Scientist: The target is an effector-binding domain-containing protein from Pseudomonadota: MDIKTTDPLTVLSAERRITLGEVATASAELCPAIEQEAQQHGMAISGPWIFVSHGLPQDACTAFRIEFCLPVSASGPYQGDFTLKTLAPMLCAAKQHIGPLRTLFSEGYGPLLQAITDAGHDFSGESREVYRRWHGPDAADNQIEIQFGLQR

The starting nanobody, numbered sequentially along its chain, is: QVQLVESGGGSVQAGGSLRLSCAASGVTSSILQIGWFRQAPGKQREFVAAISIYFNSTYYADSVKGRFTITRDNAKNTMYLQMDSLKPEDTAVYYCNADAFDPDYILNDYWGQGTQVTVSS

Here is the predicted structure of the unmutated complex.
Amino acid sequence: MDIKTTDPLTVLSAERRITLGEVATASAELCPAIEQEAQQHGMAISGPWIFVSHGLPQDACTAFRIEFCLPVSASGPYQGDFTLKTLAPMLCAAKQHIGPLRTLFSEGYGPLLQAITDAGHDFSGESREVYRRWHGPDAADNQIEIQFGLQR
Amino acid sequence: QVQLVESGGGSVQAGGSLRLSCAASGVTSSILQIGWFRQAPGKQREFVAAISIYFNSTYYADSVKGRFTITRDNAKNTMYLQMDSLKPEDTAVYYCNADAFDPDYILNDYWGQGTQVTVSS
Repeated sequence: MDIKTTDPLTVLSAERRITLGEVATASAELCPAIEQEAQQHGMAISGPWIFVSHGLPQDACTAFRIEFCLPVSASGPYQGDFTLKTLAPMLCAAKQHIGPLRTLFSEGYGPLLQAITDAGHDFSGESREVYRRWHGPDAADNQIEIQFGLQR
Repeated sequence: QVQLVESGGGSVQAGGSLRLSCAASGVTSSILQIGWFRQAPGKQREFVAAISIYFNSTYYADSVKGRFTITRDNAKNTMYLQMDSLKPEDTAVYYCNADAFDPDYILNDYWGQGTQVTVSS
């Protein structure tokens, strides 16, 4: 578990209100569209995908807010189908998950949430997944950074 | 607080098929991933297959890809493992496993009691 404050980032983003079971379908539609929009507007991609969750639910049936954020280099105003904004700094507890998706919860989320609780921190309600390396769902060398926002 | 009950185990000759079932009860909406592990005598427990709710995807161990198929019936809270082209090395106790939230915001894993699968040559 690593306690840190994230850097602010300029992102091209889309927000949805969906369930956990709908995230994969939504990202498969939105991520290519956001990348295409960035290229069409001359925005250079400057970092990995960041999925920002607000009120990450404890079940598969509860809708929550999620933002699909692409870090970009942008100069000037944007008018288009998505939102260009600054993703704010977040005080968080973070853990790197290195492995396939099937172990993300048991080896990533579970130990991180336990460590946060054992340390006596309170959650802010924001969490993020940073897709630092992605070679498909079964790849043993995927690298996903899990971040839970903390209250001071 | 999830309970998992396996069924469908048994004995079969090599090349045969079996279908395992895992019935889930309790706070089943808290399940994020459900699947199967197996353990042969004197060996470590190993992953077989899973369904992720979060990623809306299925996963298979390399040793079972193309032979086993995992499916889910949400209305019955039941997961199935269709095992085709069985080999003697598939002989093991098969355990249903789920990753789920508990009421205290802790991700826990839950296990069934296991069902024996025996594949004779």

Colleague: Every structure and outcome here is a computed prediction, without experimental confirmation.

Scientist: Does S52G in the binder's CDR2 bring stronger predicted binding than the starting design?

Colleague: No, it weakens sharply. S52 has no steady target contact, yet glycine leaves no reliable model of the complex. Contacts don't explain this; glycine may loosen the loop.

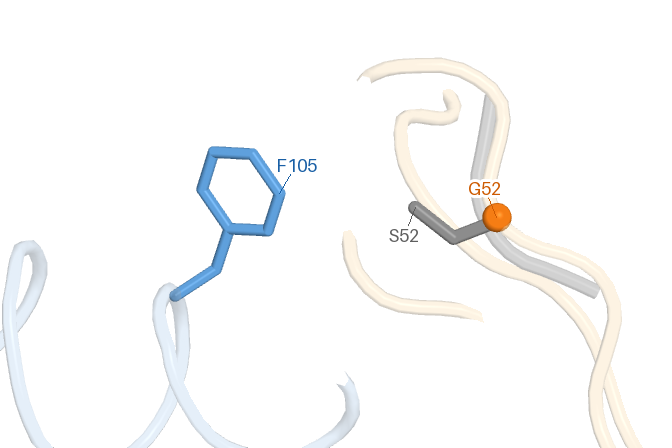
S52G near target F105, with the old side chain gray, the new one orange and target residues blue. Here and below, any dashes link polar atoms that lie close in one sampled model; the text follows the consensus of the predictions, so the two can differ.

Scientist: Sum up the predicted effect of S30M in CDR1.

Colleague: A steep decline. S30 only grazes target Q58 and D59, and with methionine the binder cannot be placed confidently. The longer side chain may lack room.

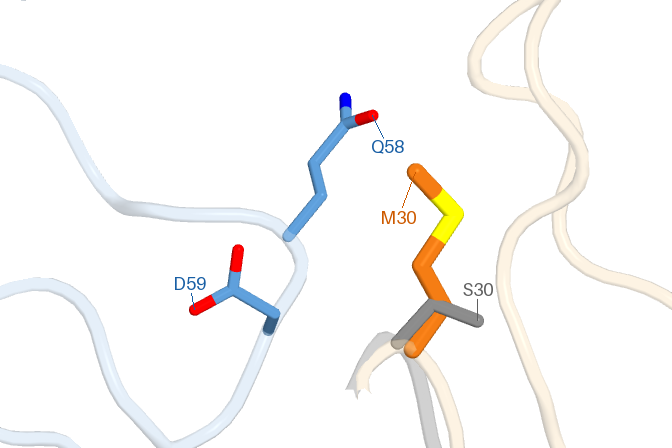
S30M beside target Q58 and D59.

Scientist: Tell me whether F101I in CDR3 improves affinity.

Colleague: No, predicted affinity is about steady, so the parent stays. Binder F101 rests against target Q58 and L113, while isoleucine just brushes P57 and Q58. That ring's packing seems dispensable.

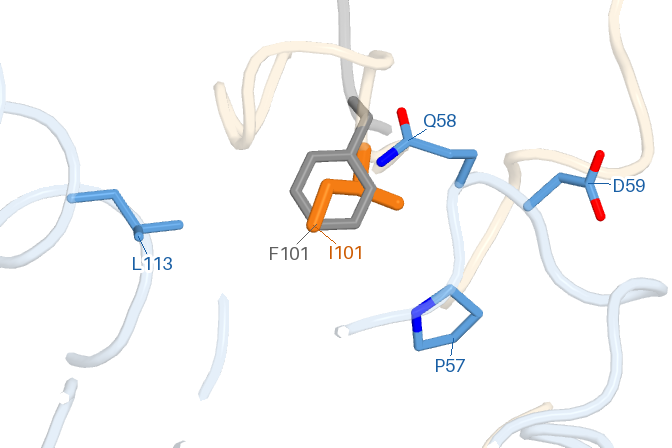
F101I with target P57, Q58 and L113.

Scientist: Does binding survive L107F in CDR3 intact?

Colleague: Yes, it is predicted to be about unchanged, and leucine is kept. Both side chains meet target F105 and G110, and phenylalanine trades Y109 for S106, apparently an even exchange.

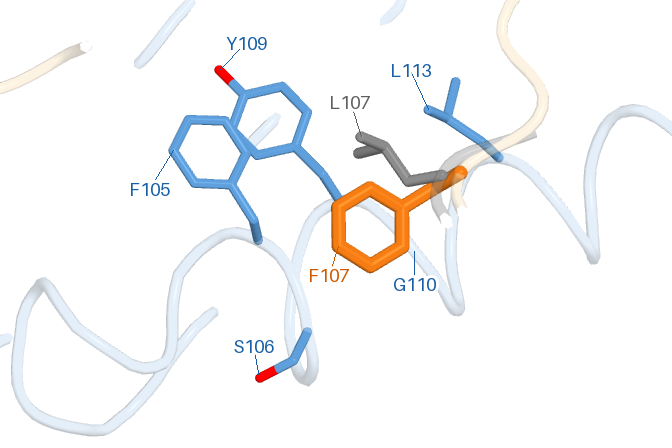
L107F with target F105, S106, Y109 and G110.

Scientist: Does D99T in CDR3 bind more strongly than the parent?

Colleague: No, predicted binding is much weaker. D99 lightly touches target F105 and S106, and threonine yields no trustworthy complex. Such slight contacts don't explain the loss; aspartate might support the loop's shape.

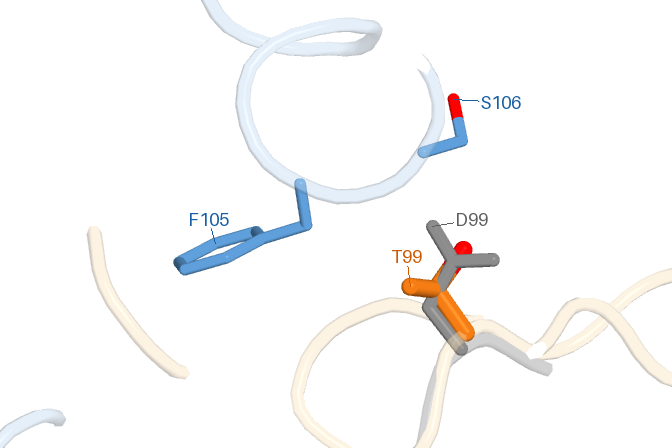
D99T near target F105 and S106.

Scientist: What is predicted for Y54R in CDR2?

Colleague: Improvement. Tyrosine lies against target L20, F105 and E129, hydrogen bonding to E129. Arginine lies against V23 and F105, forms a salt bridge with E129 and hydrogen bonds to Y131. Its positive tip probably suits that acidic spot. Binder D104 and Y105 also gain backbone hydrogen bonds to target Q58. This becomes the parent.

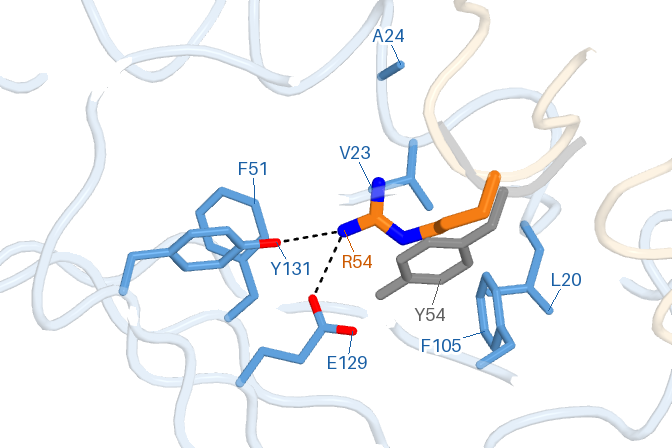
Y54R among target L20, V23, F105, E129 and Y131.

Scientist: Does L32Y in CDR1 improve affinity?

Colleague: No, predicted affinity drops heavily. L32 sits against target F105, whereas tyrosine gives no dependable placement. A larger, polar-tipped ring may not fit there.

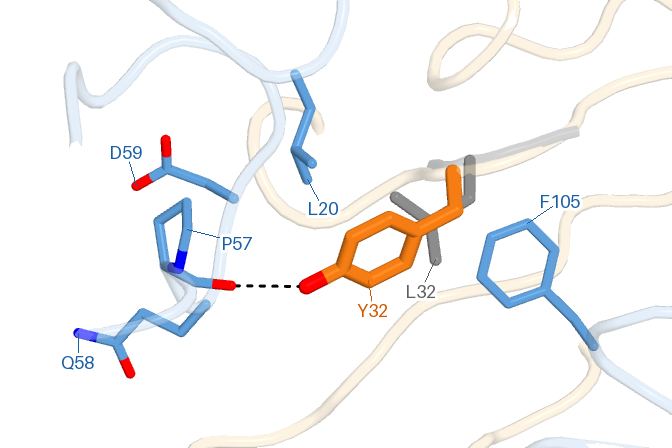
L32Y with target L20, Q58 and F105.

Scientist: Does binding survive Y105F in the binder's CDR3?

Colleague: Yes, and it is predicted to improve greatly. Tyrosine contacts target L56, Q58 and F123 and hydrogen bonds to the L56 backbone. Phenylalanine gives up that bond, keeps the packing and the backbone bond to Q58, and adds L113 and F148. Binder I106 also reaches target T117. Losing the hydroxyl may let the ring settle among these hydrophobic residues. The replacement joins Y54R in the parent.

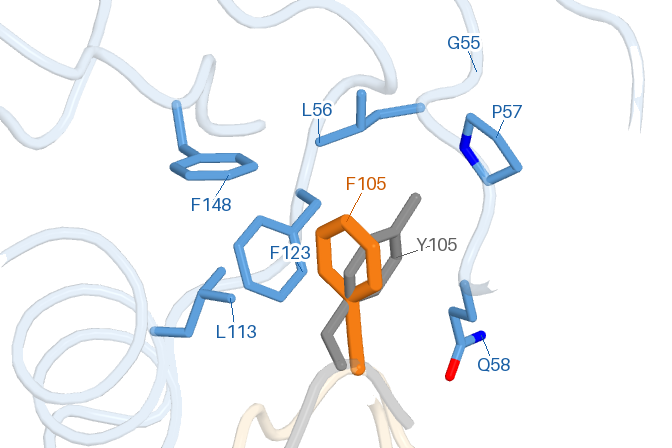
Y105F among target L56, Q58, L113, F123 and F148.

Scientist: Does F55Y in CDR2 bring stronger binding than this parent?

Colleague: No, modelled binding weakens severely. F55 nestles against target L101, L104 and F105, and tyrosine leaves the binder's position uncertain. This nonpolar patch probably accommodates a hydroxyl poorly.

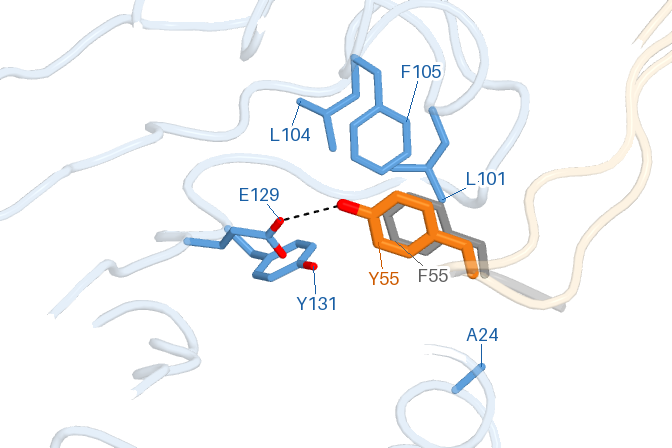
F55Y with target L101, L104 and F105.

Scientist: Briefly, what is the predicted consequence of F105W in the binder?

Colleague: A large decline. Tryptophan keeps target L56, Q58 and L113 and adds P57, but loses F123, F148 and the backbone bond to Q58. Among other shifts, binder I106 leaves target T117. The double ring seems too large to seat as phenylalanine does.

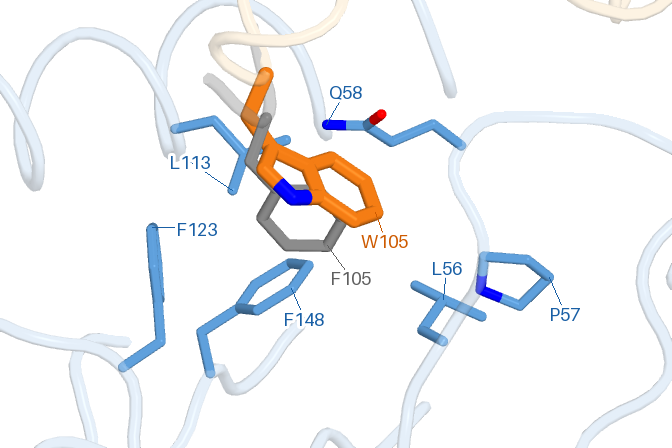
Binder F105W with target L56, P57, Q58, L113, F123 and F148.

Scientist: Tell me whether Q33H in CDR1 improves affinity.

Colleague: No, expected affinity falls a long way. Histidine still leans on target R102 but loses glutamine's hydrogen bond to its backbone, and binder R54 loses its bond to target Y131. The less flexible ring may miss the geometry glutamine reaches.

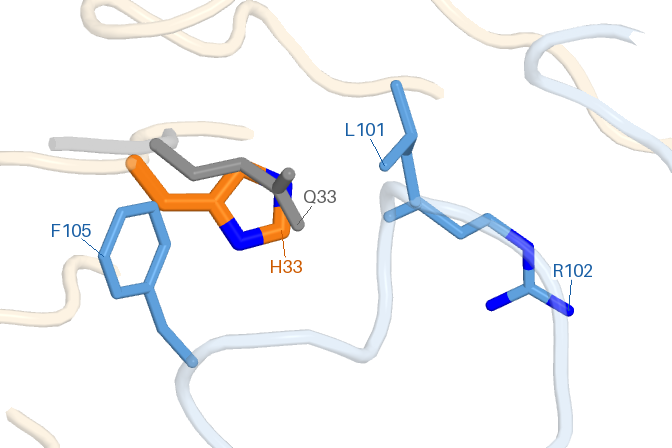
Q33H beside target L101, R102 and F105.

Scientist: Does binding come through L107I intact?

Colleague: No, it is predicted to weaken greatly. In this parent leucine packs against target F105, and isoleucine adds Y109, G110 and L113. However, binder D99 loses target F105, and binder I106 loses target T117. Branching next to the backbone may shift the loop, outweighing the added contacts.

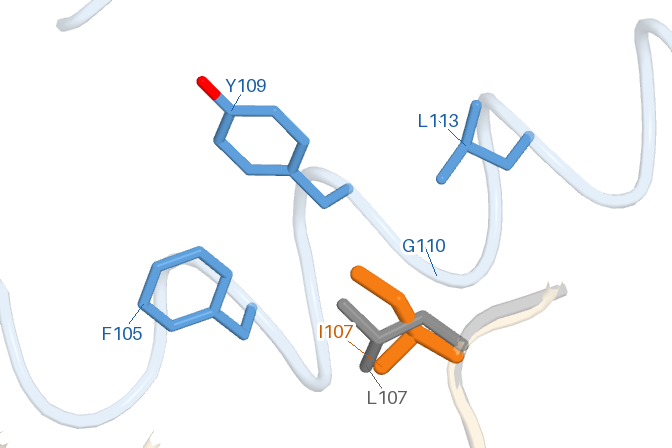
L107I with target F105, Y109, G110 and L113.

Scientist: Does D109Q in CDR3 give stronger binding than the parent?

Colleague: Yes, stronger binding is predicted, and it is carried forward. Aspartate only skims target S106, while glutamine packs against it, and binder L107 regains target Y109. The longer, neutral side chain probably reaches this helix more easily.

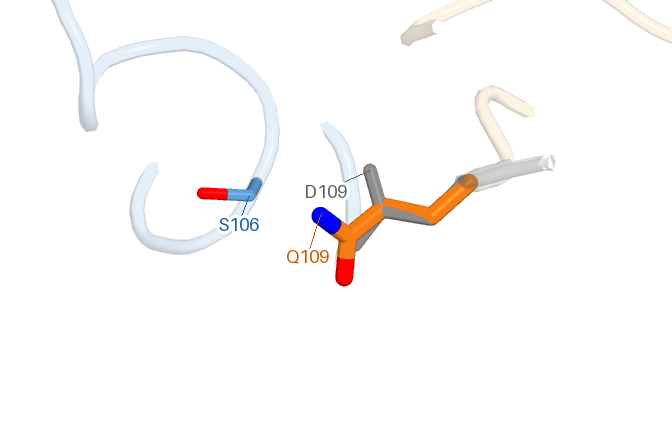
D109Q beside target S106.

Scientist: What is the predicted effect of restoring the binder's tyrosine with F105Y?

Colleague: Negligible, so phenylalanine stays. Tyrosine loses target L113 but recovers the hydrogen bond to the L56 backbone, and binder D104 regains its backbone bond to target Q58. Unlike the earlier tyrosine, it also reaches target F148. That may be why the gap between the two rings closes in this parent, which carries D109Q.

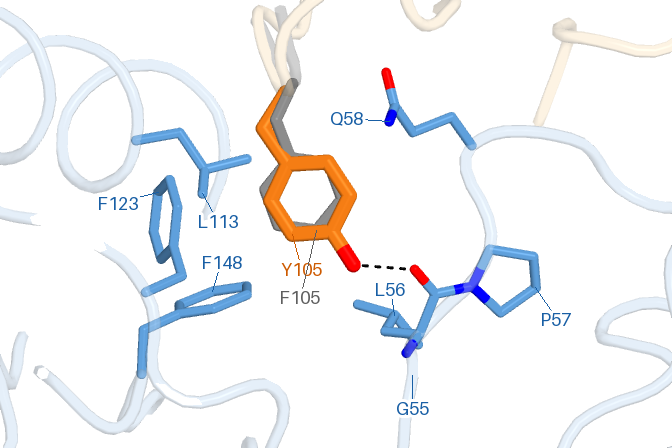
Binder F105Y among target L56, Q58, L113, F123 and F148.

Scientist: Does L107V improve affinity?

Colleague: No, computed affinity drops steeply. Valine touches target F105, Y109 and G110, as leucine does. Despite some gains elsewhere, binder D99 and I106 lose the same contacts as in the isoleucine trial, and binder F105 loses target F148. Again, branching near the backbone may displace the loop.

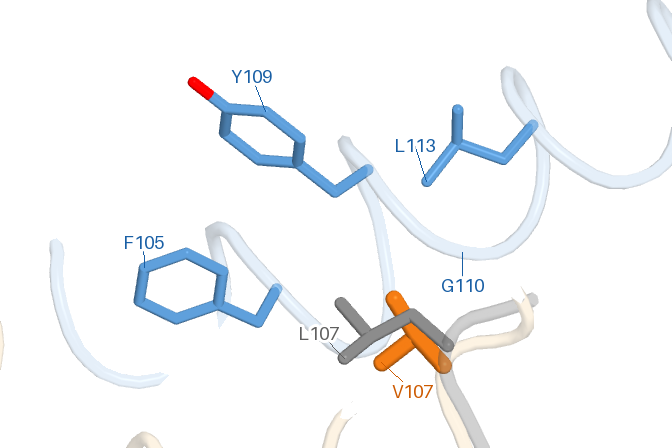
L107V with target F105, Y109 and G110.

Scientist: Which design is best overall?

Colleague: The one carrying Y54R, Y105F and D109Q, with a confidently modelled interface and far better predicted binding than the start: QVQLVESGGGSVQAGGSLRLSCAASGVTSSILQIGWFRQAPGKQREFVAAISIRFNSTYYADSVKGRFTITRDNAKNTMYLQMDSLKPEDTAVYYCNADAFDPDFILNQYWGQGTQVTVSS

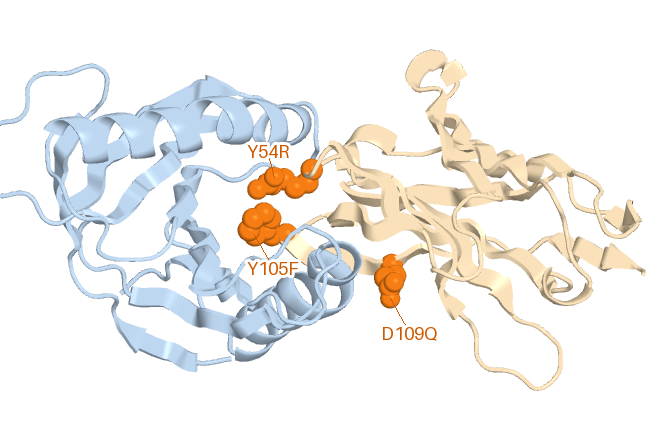
The whole final complex, with the target pale blue, the binder pale orange and the changed side chains as orange spheres.

Scientist: What does this target want from a binder?

Colleague: The predictions favor hydrophobic side chains around target F105: leucine at binder position 32, phenylalanine at 55 and leucine at 107, where phenylalanine is also tolerated in the starting design. They favor arginine at 54 to pair with target E129 and Y131, glutamine at 33 for the backbone of target R102, and glutamine at 109 against target S106. Binder position 105 does best with a single aromatic ring reaching target F123 and F148: phenylalanine, or equally tyrosine once binder Q109 is present.

In the binder, they argue against tyrosine at 32 or 55, histidine at 33, tryptophan at 105, and isoleucine or valine at 107. They also favor keeping S30, S52 and D99, where the replacements tried fare badly despite little initial contact with the target.